Client: The target is enamine/imine deaminase: MSRTLSTENAPAAIGPYVQGVDLGSMIITSGQIPVDPKTGDVPEDVAAQARQSLENVKAIVESAGLKVGDIVKTTVFVKDLNDFATVNAAYEAFFTEHKATFPARSCVEVARLPKDVKIEIEAIAVRR

The starting nanobody, numbered sequentially, is: EVQLVESGGGLVQAGGSLRLSCVASGITVEDRFLAWYRQPPGNERDWVATIYKEVTTYADSVKGRFTVSRDNAKNTLYLQMNSLEPEDTATYYCWDYTSKIWGQGTLVTVSS

Computed backbone of the complex, before any changes:
Amino acid sequence: MSRTLSTENAPAAIGPYVQGVDLGSMIITSGQIPVDPKTGDVPEDVAAQARQSLENVKAIVESAGLKVGDIVKTTVFVKDLNDFATVNAAYEAFFTEHKATFPARSCVEVARLPKDVKIEIEAIAVRR
Amino acid sequence: EVQLVESGGGLVQAGGSLRLSCVASGITVEDRFLAWYRQPPGNERDWVATIYKEVTTYADSVKGRFTVSRDNAKNTLYLQMNSLEPEDTATYYCWDYTSKIWGQGTLVTVSS
Repeated sequence: MSRTLSTENAPAAIGPYVQGVDLGSMIITSGQIPVDPKTGDVPEDVAAQARQSLENVKAIVESAGLKVGDIVKTTVFVKDLNDFATVNAAYEAFFTEHKATFPARSCVEVARLPKDVKIEIEAIAVRR
Repeated sequence: EVQLVESGGGLVQAGGSLRLSCVASGITVEDRFLAWYRQPPGNERDWVATIYKEVTTYADSVKGRFTVSRDNAKNTLYLQMNSLEPEDTATYYCWDYTSKIWGQGTLVTVSS
């Protein structure tokens, strides 16, 4: 009963994964690196990268008919935890601007991310 | 109808200082996620600084020389640029991450 999510408003899946999976009562996104789906560019600064990853997550969630406010869990992978305050600022601004409550969150430092980006974000949303 | 209007650019000698302003309308700067970018002649836009609430961050190339701030009463974002170098020559833009709106830019030229 699972369905593949696919939208042109997020980076295309270019490997053995899908943008997201809709399980009916919940959806799970793939980890979103901060590639702009229209230009293919990755912004240099971590604040813009955090925003772009969240916009890509949002696009996948919306393709299932849900909204940012339906996100209940995120996992934030960062290259360098010294960026945590900046990542937090972008993250807080994003959910606040969508009038959403904050989801549960994990944030961890990783050795390396695809394309050497500074951040990757995945999410779980629930259908109500 | 978000508008960002930059001003304060001009010609300045190396080692000098300049203060840029970005007056906003259609948004309130107090709790907005805002940034300064710059575009050197013939190059892409580069990130300069970001501000949200009490958090500011800076590109390595400007750290210690530039300061971003805001005046909520005037709904204005500032960039104080000290110890200017010829490499700082660029058109400077303010950016609103939420609306994805740029200002028109203000040109800064740093001469030797």

Consultant: The structures and binding effects here are all model predictions, so experiments might show something different.

Client: Should I prioritize Tyr97→Lys, in the binder's CDR3, when choosing which binders to make?

Consultant: No, predicted binding falls. Tyr97 hydrogen-bonds to target Asp45 and rests against Ala48, whereas the lysine variant cannot be placed reliably. A positive charge near Asp45 apparently cannot replace the ring and its hydroxyl. The starting design remains our reference, the best so far.

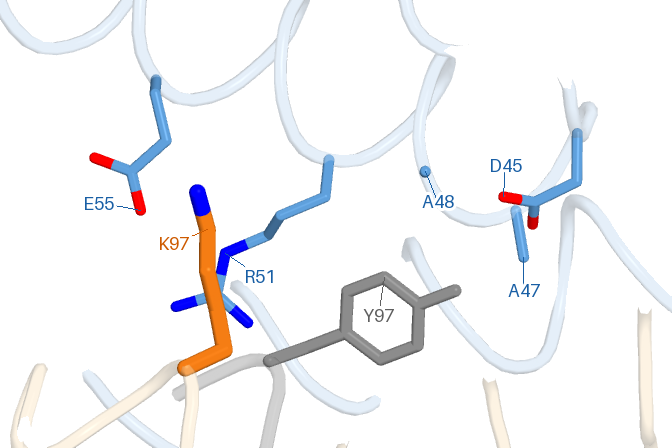
Tyr97→Lys near target Asp45, Ala48 and Arg51, with the old side chain gray, the new one orange and target residues blue. Only one of the repeated predictions is pictured each time, with dashes for its possible hydrogen bonds; the description keeps to bonds found in a majority of the models.

Client: Is the Asp31→Lys variant, in CDR1, worse at binding than the reference?

Consultant: Yes, it is predicted to be worse. Asp31 has no steady contact with the target, yet the variant's binding position becomes uncertain. The contacts don't explain this.

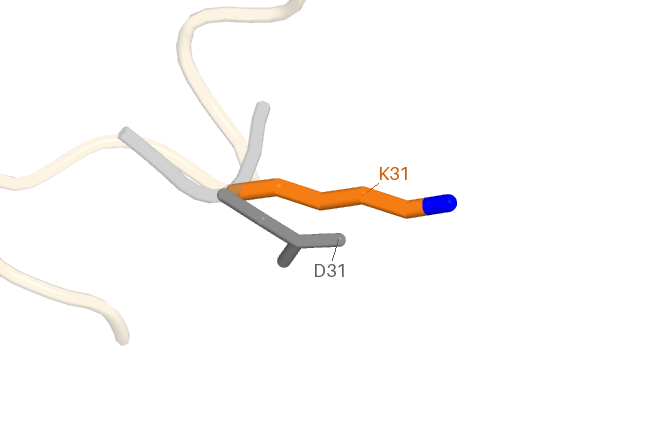
Asp31→Lys, with no target residue close enough to draw.

Client: What does Lys53→Ala, in CDR2, do to the strength of the complex?

Consultant: It weakens the modelled complex. Lys53 forms a salt bridge with target Glu92, and with alanine no clear binding arrangement emerges. Losing that charge pair is the likely cause.

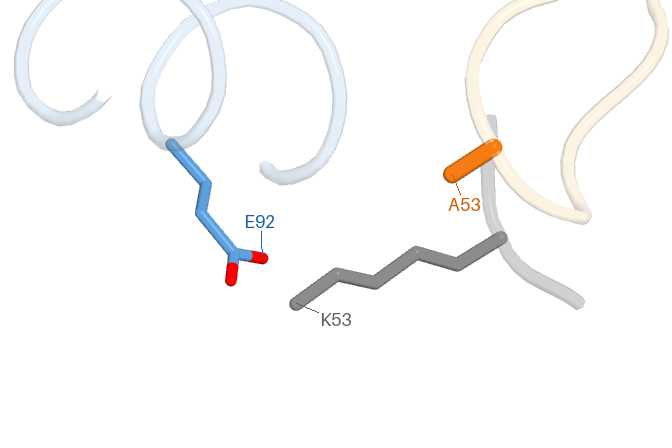
Lys53→Ala beside target Glu92.

Client: Should I put Tyr97→Leu high on my list?

Consultant: No, expected binding drops, and the variant has no dependable fit. Leucine is hydrophobic but cannot hydrogen-bond to target Asp45. Together with the lysine result, this suggests the position needs both packing and a well-placed polar tip.

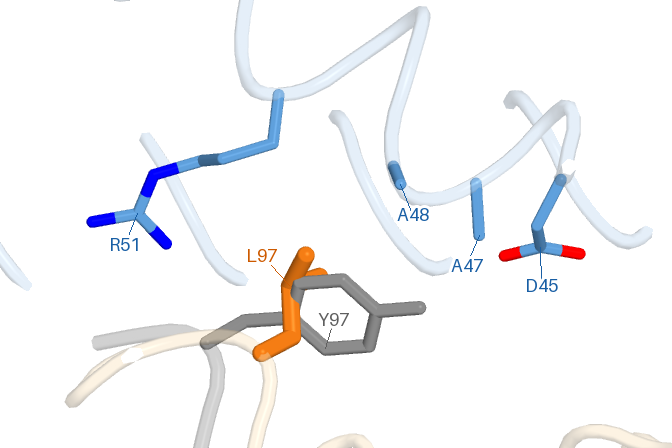
Tyr97→Leu near target Asp45, Ala47 and Ala48.

Client: Does Lys53→Asn with Lys100→Asp, in CDR3, bind worse than the reference?

Consultant: Yes, the prediction is worse, with no settled placement. Asparagine cannot keep the salt bridge to target Glu92. Binder Lys100 only grazes target Glu55, but aspartate there might be repelled. The two effects can't be separated.

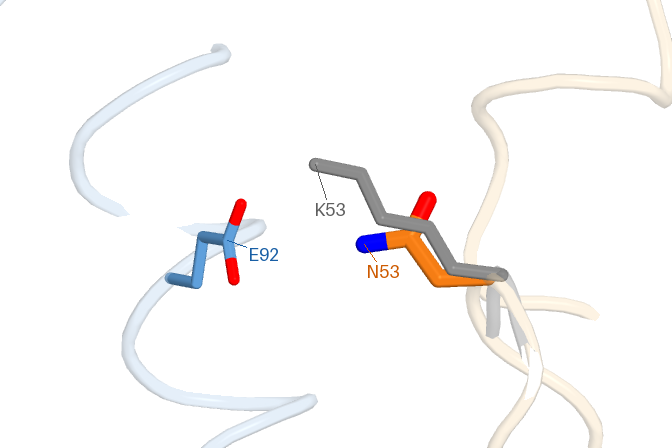
Lys53→Asn beside target Glu92, with the variant overlaid on the reference pose.

Client: How do Phe33→Ser in CDR1 and Thr57→Gln in CDR2 together affect the complex?

Consultant: They are predicted to weaken it. Phe33 covers target Ala47, Ala90 and Ala93, while binder Thr57 leans on target Thr86. The variant's contacts are uncertain. Serine may leave the alanine patch exposed, but either change could be responsible.

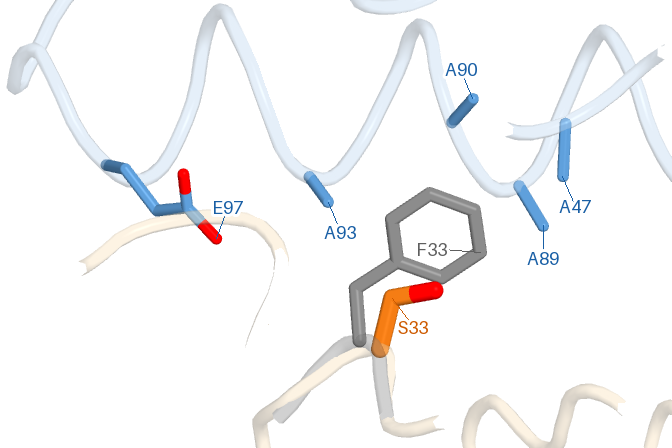
Phe33→Ser near target Ala47, Ala90 and Ala93, overlaid on the reference pose.

Client: Is Lys53→Gly with Thr98→Asn, in CDR3, worth prioritizing?

Consultant: No, computed binding falls. Glycine gives up the salt bridge to target Glu92, and asparagine may disturb the hydrogen bond and packing between binder Thr98 and target Glu97. Without a reliable structure for the variant, that remains an inference.

Before that pairing, though, comes Lys53→Val with Lys100→Asn, which I would also deprioritize: its predicted binding falls below the reference, and its position is unresolved. It removes two positive charges facing target Glu92 and Glu55, which plausibly suits this acidic surface less well.

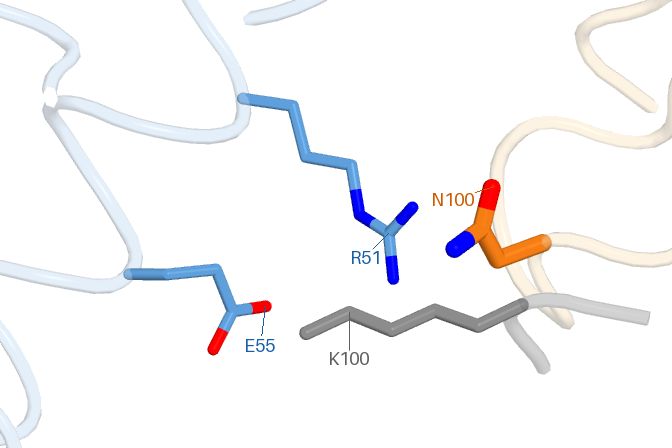
Lys100→Asn near target Arg51 and Glu55.

Client: Returning to Lys53→Gly with Thr98→Asn, is it worse than the reference because of both changes?

Consultant: The pair is predicted to be worse, but neither change is isolated. Alanine at binder position 53 already hurts alone, so this says little about position 98. The starting design is still the reference.

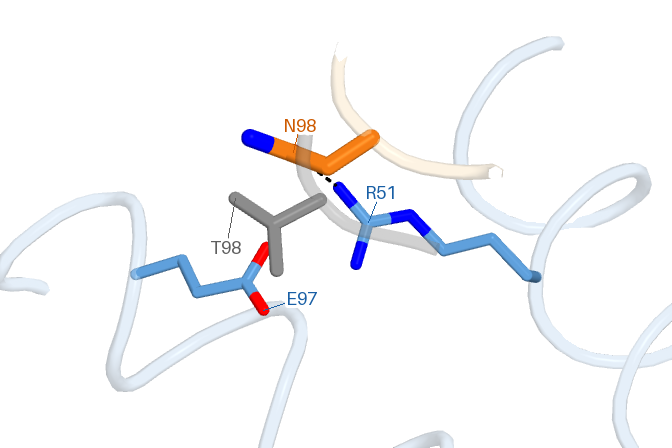
Thr98→Asn near target Arg51 and Glu97.

Client: What does Thr57→Asp do to the strength of the complex?

Consultant: It strengthens the predicted complex greatly. Threonine only packs against target Thr86, while aspartate keeps that contact and adds a hydrogen bond to it. A carboxylate is a good acceptor, and the bond seems to outweigh the like charge of nearby target Asp83. This variant becomes the reference.

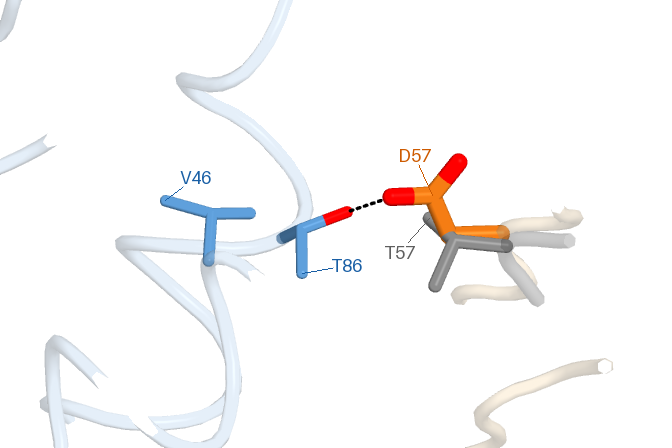
Thr57→Asp near target Val46 and Thr86.

Client: Should I prioritize Thr98→Ser with Ser99→Thr, both in CDR3?

Consultant: Yes, predicted binding rises. Ser98 keeps the hydrogen bond to target Glu97 but loses threonine's packing there, and binder position 99 has no steady contact before or after. The contacts don't explain the gain, and neither change alone gets the credit. Both join Asp57 in the reference.

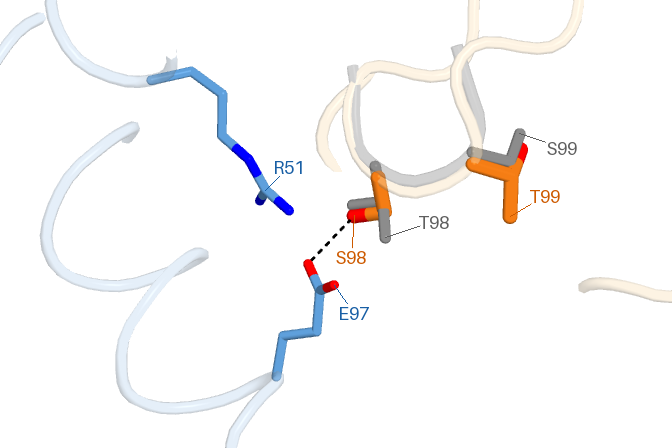
Thr98→Ser and Ser99→Thr, with target Arg51 and Glu97.

Client: Is Tyr52→Lys with Val55→Pro, both in CDR2, worse than that reference?

Consultant: Yes, far worse in the prediction. Tyr52 lies against target Ala89, Glu92 and Ala93, and binder Val55 against Ala85 and Ala89 on the same helix. The variant finds no convincing fit. Lysine lacks the flat ring and proline may distort the loop, so either could spoil the packing.

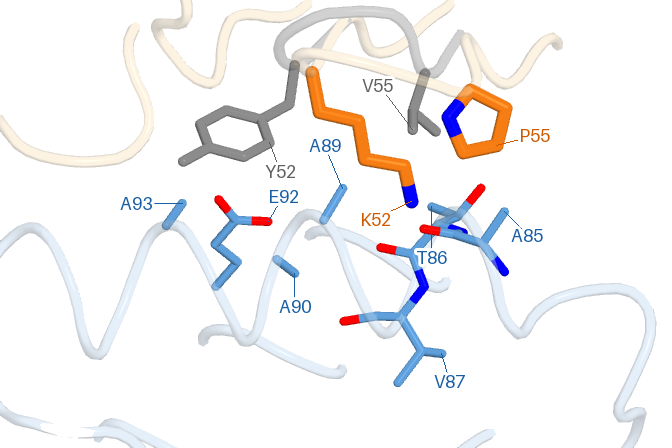
Tyr52→Lys and Val55→Pro near target Ala85, Ala89, Glu92 and Ala93, overlaid on the reference pose.

Client: What effect does Phe33→Tyr have on the complex?

Consultant: It sharply weakens predicted binding. Tyrosine keeps the contacts with target Ala47, Ala90 and Ala93 and even adds a hydrogen bond to the Ala47 backbone, so contacts alone don't account for the loss. Perhaps the hydroxyl crowds this nonpolar patch or is costly to bury.

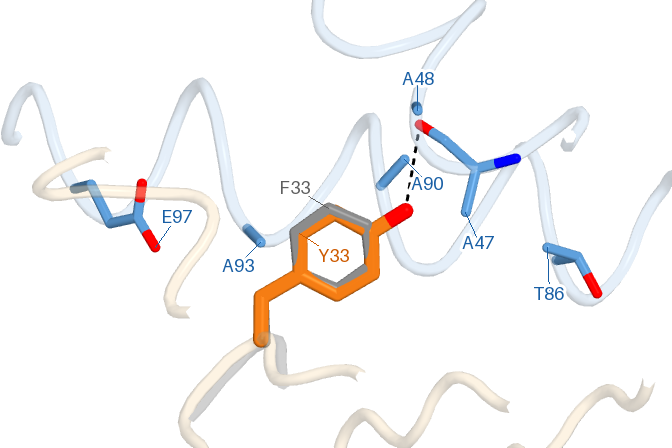
Phe33→Tyr among target Ala47, Ala90 and Ala93.

Client: Would you prioritize Asp57→Ile?

Consultant: No, expected binding falls steeply, and the binder's placement becomes doubtful. Isoleucine removes the like charge near target Asp83 but cannot hydrogen-bond to Thr86, which supports the idea that the bond matters more.

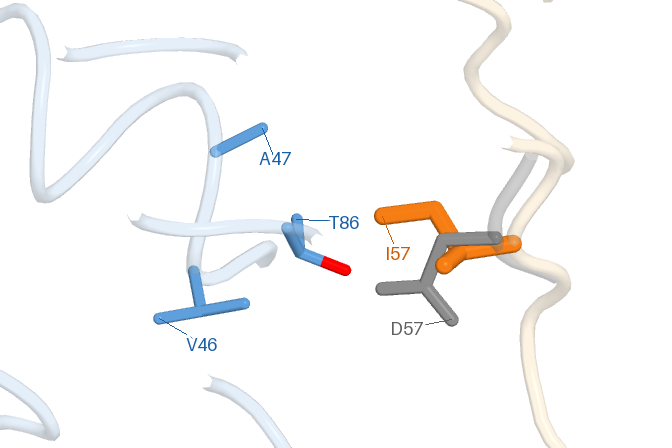
Asp57→Ile near target Val46, Ala47 and Thr86.

Client: Is Tyr97→Pro a poorer binder than the reference?

Consultant: Yes, it is predicted to be much poorer. In this reference, Tyr97 hydrogen-bonds to target Asp45 and touches both Ala47 and Ala48. Proline yields no trustworthy arrangement, probably because it lacks the reach and hydroxyl and constrains the backbone.

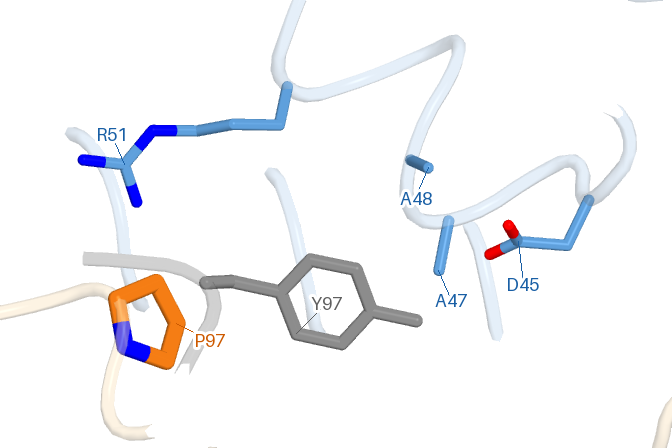
Tyr97→Pro near target Asp45, Ala47 and Ala48.

Client: What do Phe33→Leu and Tyr52→Gln together do to binding strength?

Consultant: They reduce it in the model. Binder position 33 goes from touching three target alanines to just Ala90, while position 52 keeps target Ala89 but loses Glu92 and Ala93. Thinner coverage of the helix may be the cause, though this pair alone can't assign blame.

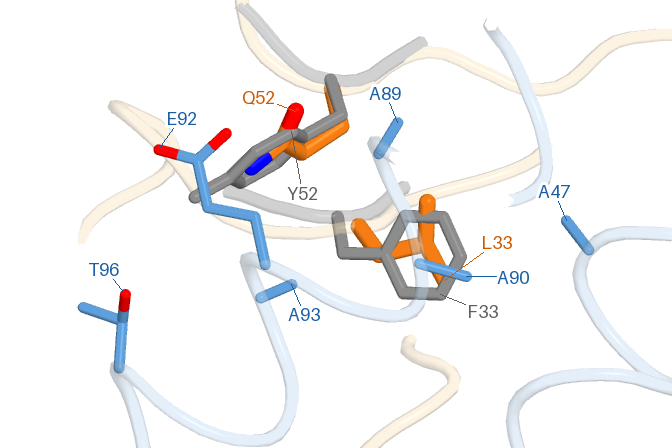
Phe33→Leu and Tyr52→Gln near target Ala47, Ala89, Ala90, Glu92 and Ala93.

Client: Should I prioritize Phe33→Leu by itself?

Consultant: Yes, predicted binding rises, and this becomes the reference. Leucine keeps target Ala90 and trades Ala47 and Ala93 for Ala89, while binder framework residue Trp47 gains packing against target Glu44. The smaller hydrophobic side chain may let the surfaces settle together better. This also points to Tyr52→Gln as the harmful half of the previous pair.

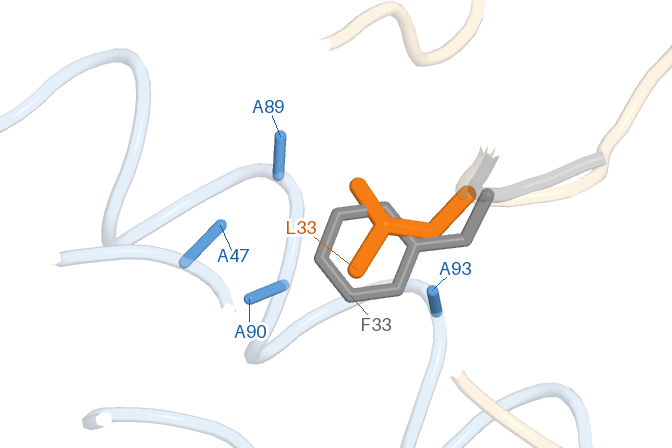
Phe33→Leu among target Ala47, Ala89, Ala90 and Ala93.

Client: Is the Asp57→Ser variant worse at binding than the reference?

Consultant: Yes, it is computed to be worse. Serine still touches target Thr86 but makes no hydrogen bond to it, and binder Trp47 loses its packing against target Glu44. As with threonine, a hydroxyl here seems no substitute for the carboxylate.

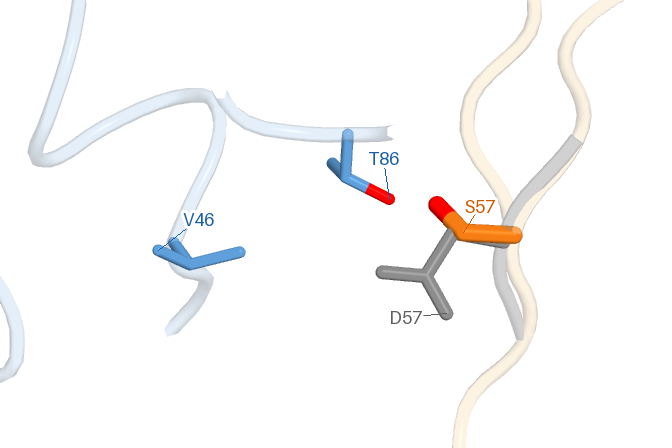
Asp57→Ser near target Val46 and Thr86.

Client: Which design comes out best overall?

Consultant: The one carrying Phe33→Leu, Thr57→Asp, Thr98→Ser and Ser99→Thr. It has a confidently modelled interface and is predicted to bind far better than the start: EVQLVESGGGLVQAGGSLRLSCVASGITVEDRLLAWYRQPPGNERDWVATIYKEVTDYADSVKGRFTVSRDNAKNTLYLQMNSLEPEDTATYYCWDYSTKIWGQGTLVTVSS

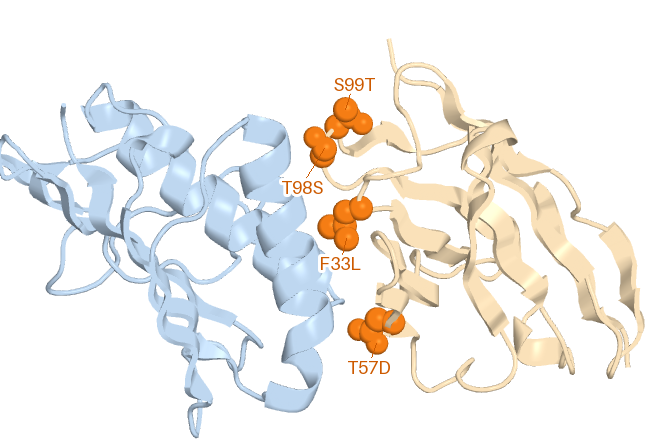
The final complex, with the target pale blue, the binder pale orange and the changed side chains as orange spheres.

Client: So what does this target want from a binder?

Consultant: The predictions favor nonpolar packing on its alanine-rich helices, with polar partners for the surrounding residues. On the binder, that means compact, hydrophobic Leu33, aromatic Tyr52 and Val55 over the alanines. Asp57 hydrogen-bonds to target Thr86, Tyr97 to target Asp45, and Ser98, favored together with Thr99, to target Glu97.

Binder Lys53 and Lys100 form salt bridges with target Glu92 and Glu55 in the final model, though only Lys53 is tested alone. Framework Tyr37 and Trp47, never varied, meet the target loop at Glu44 and Asp45.

The predictions argue against removing the charge at binder position 53, replacing the tyrosines at 52 or 97, putting tyrosine at 33, or giving up aspartate at 57. An added hydrogen bond seems to help only where the whole side chain suits its surroundings.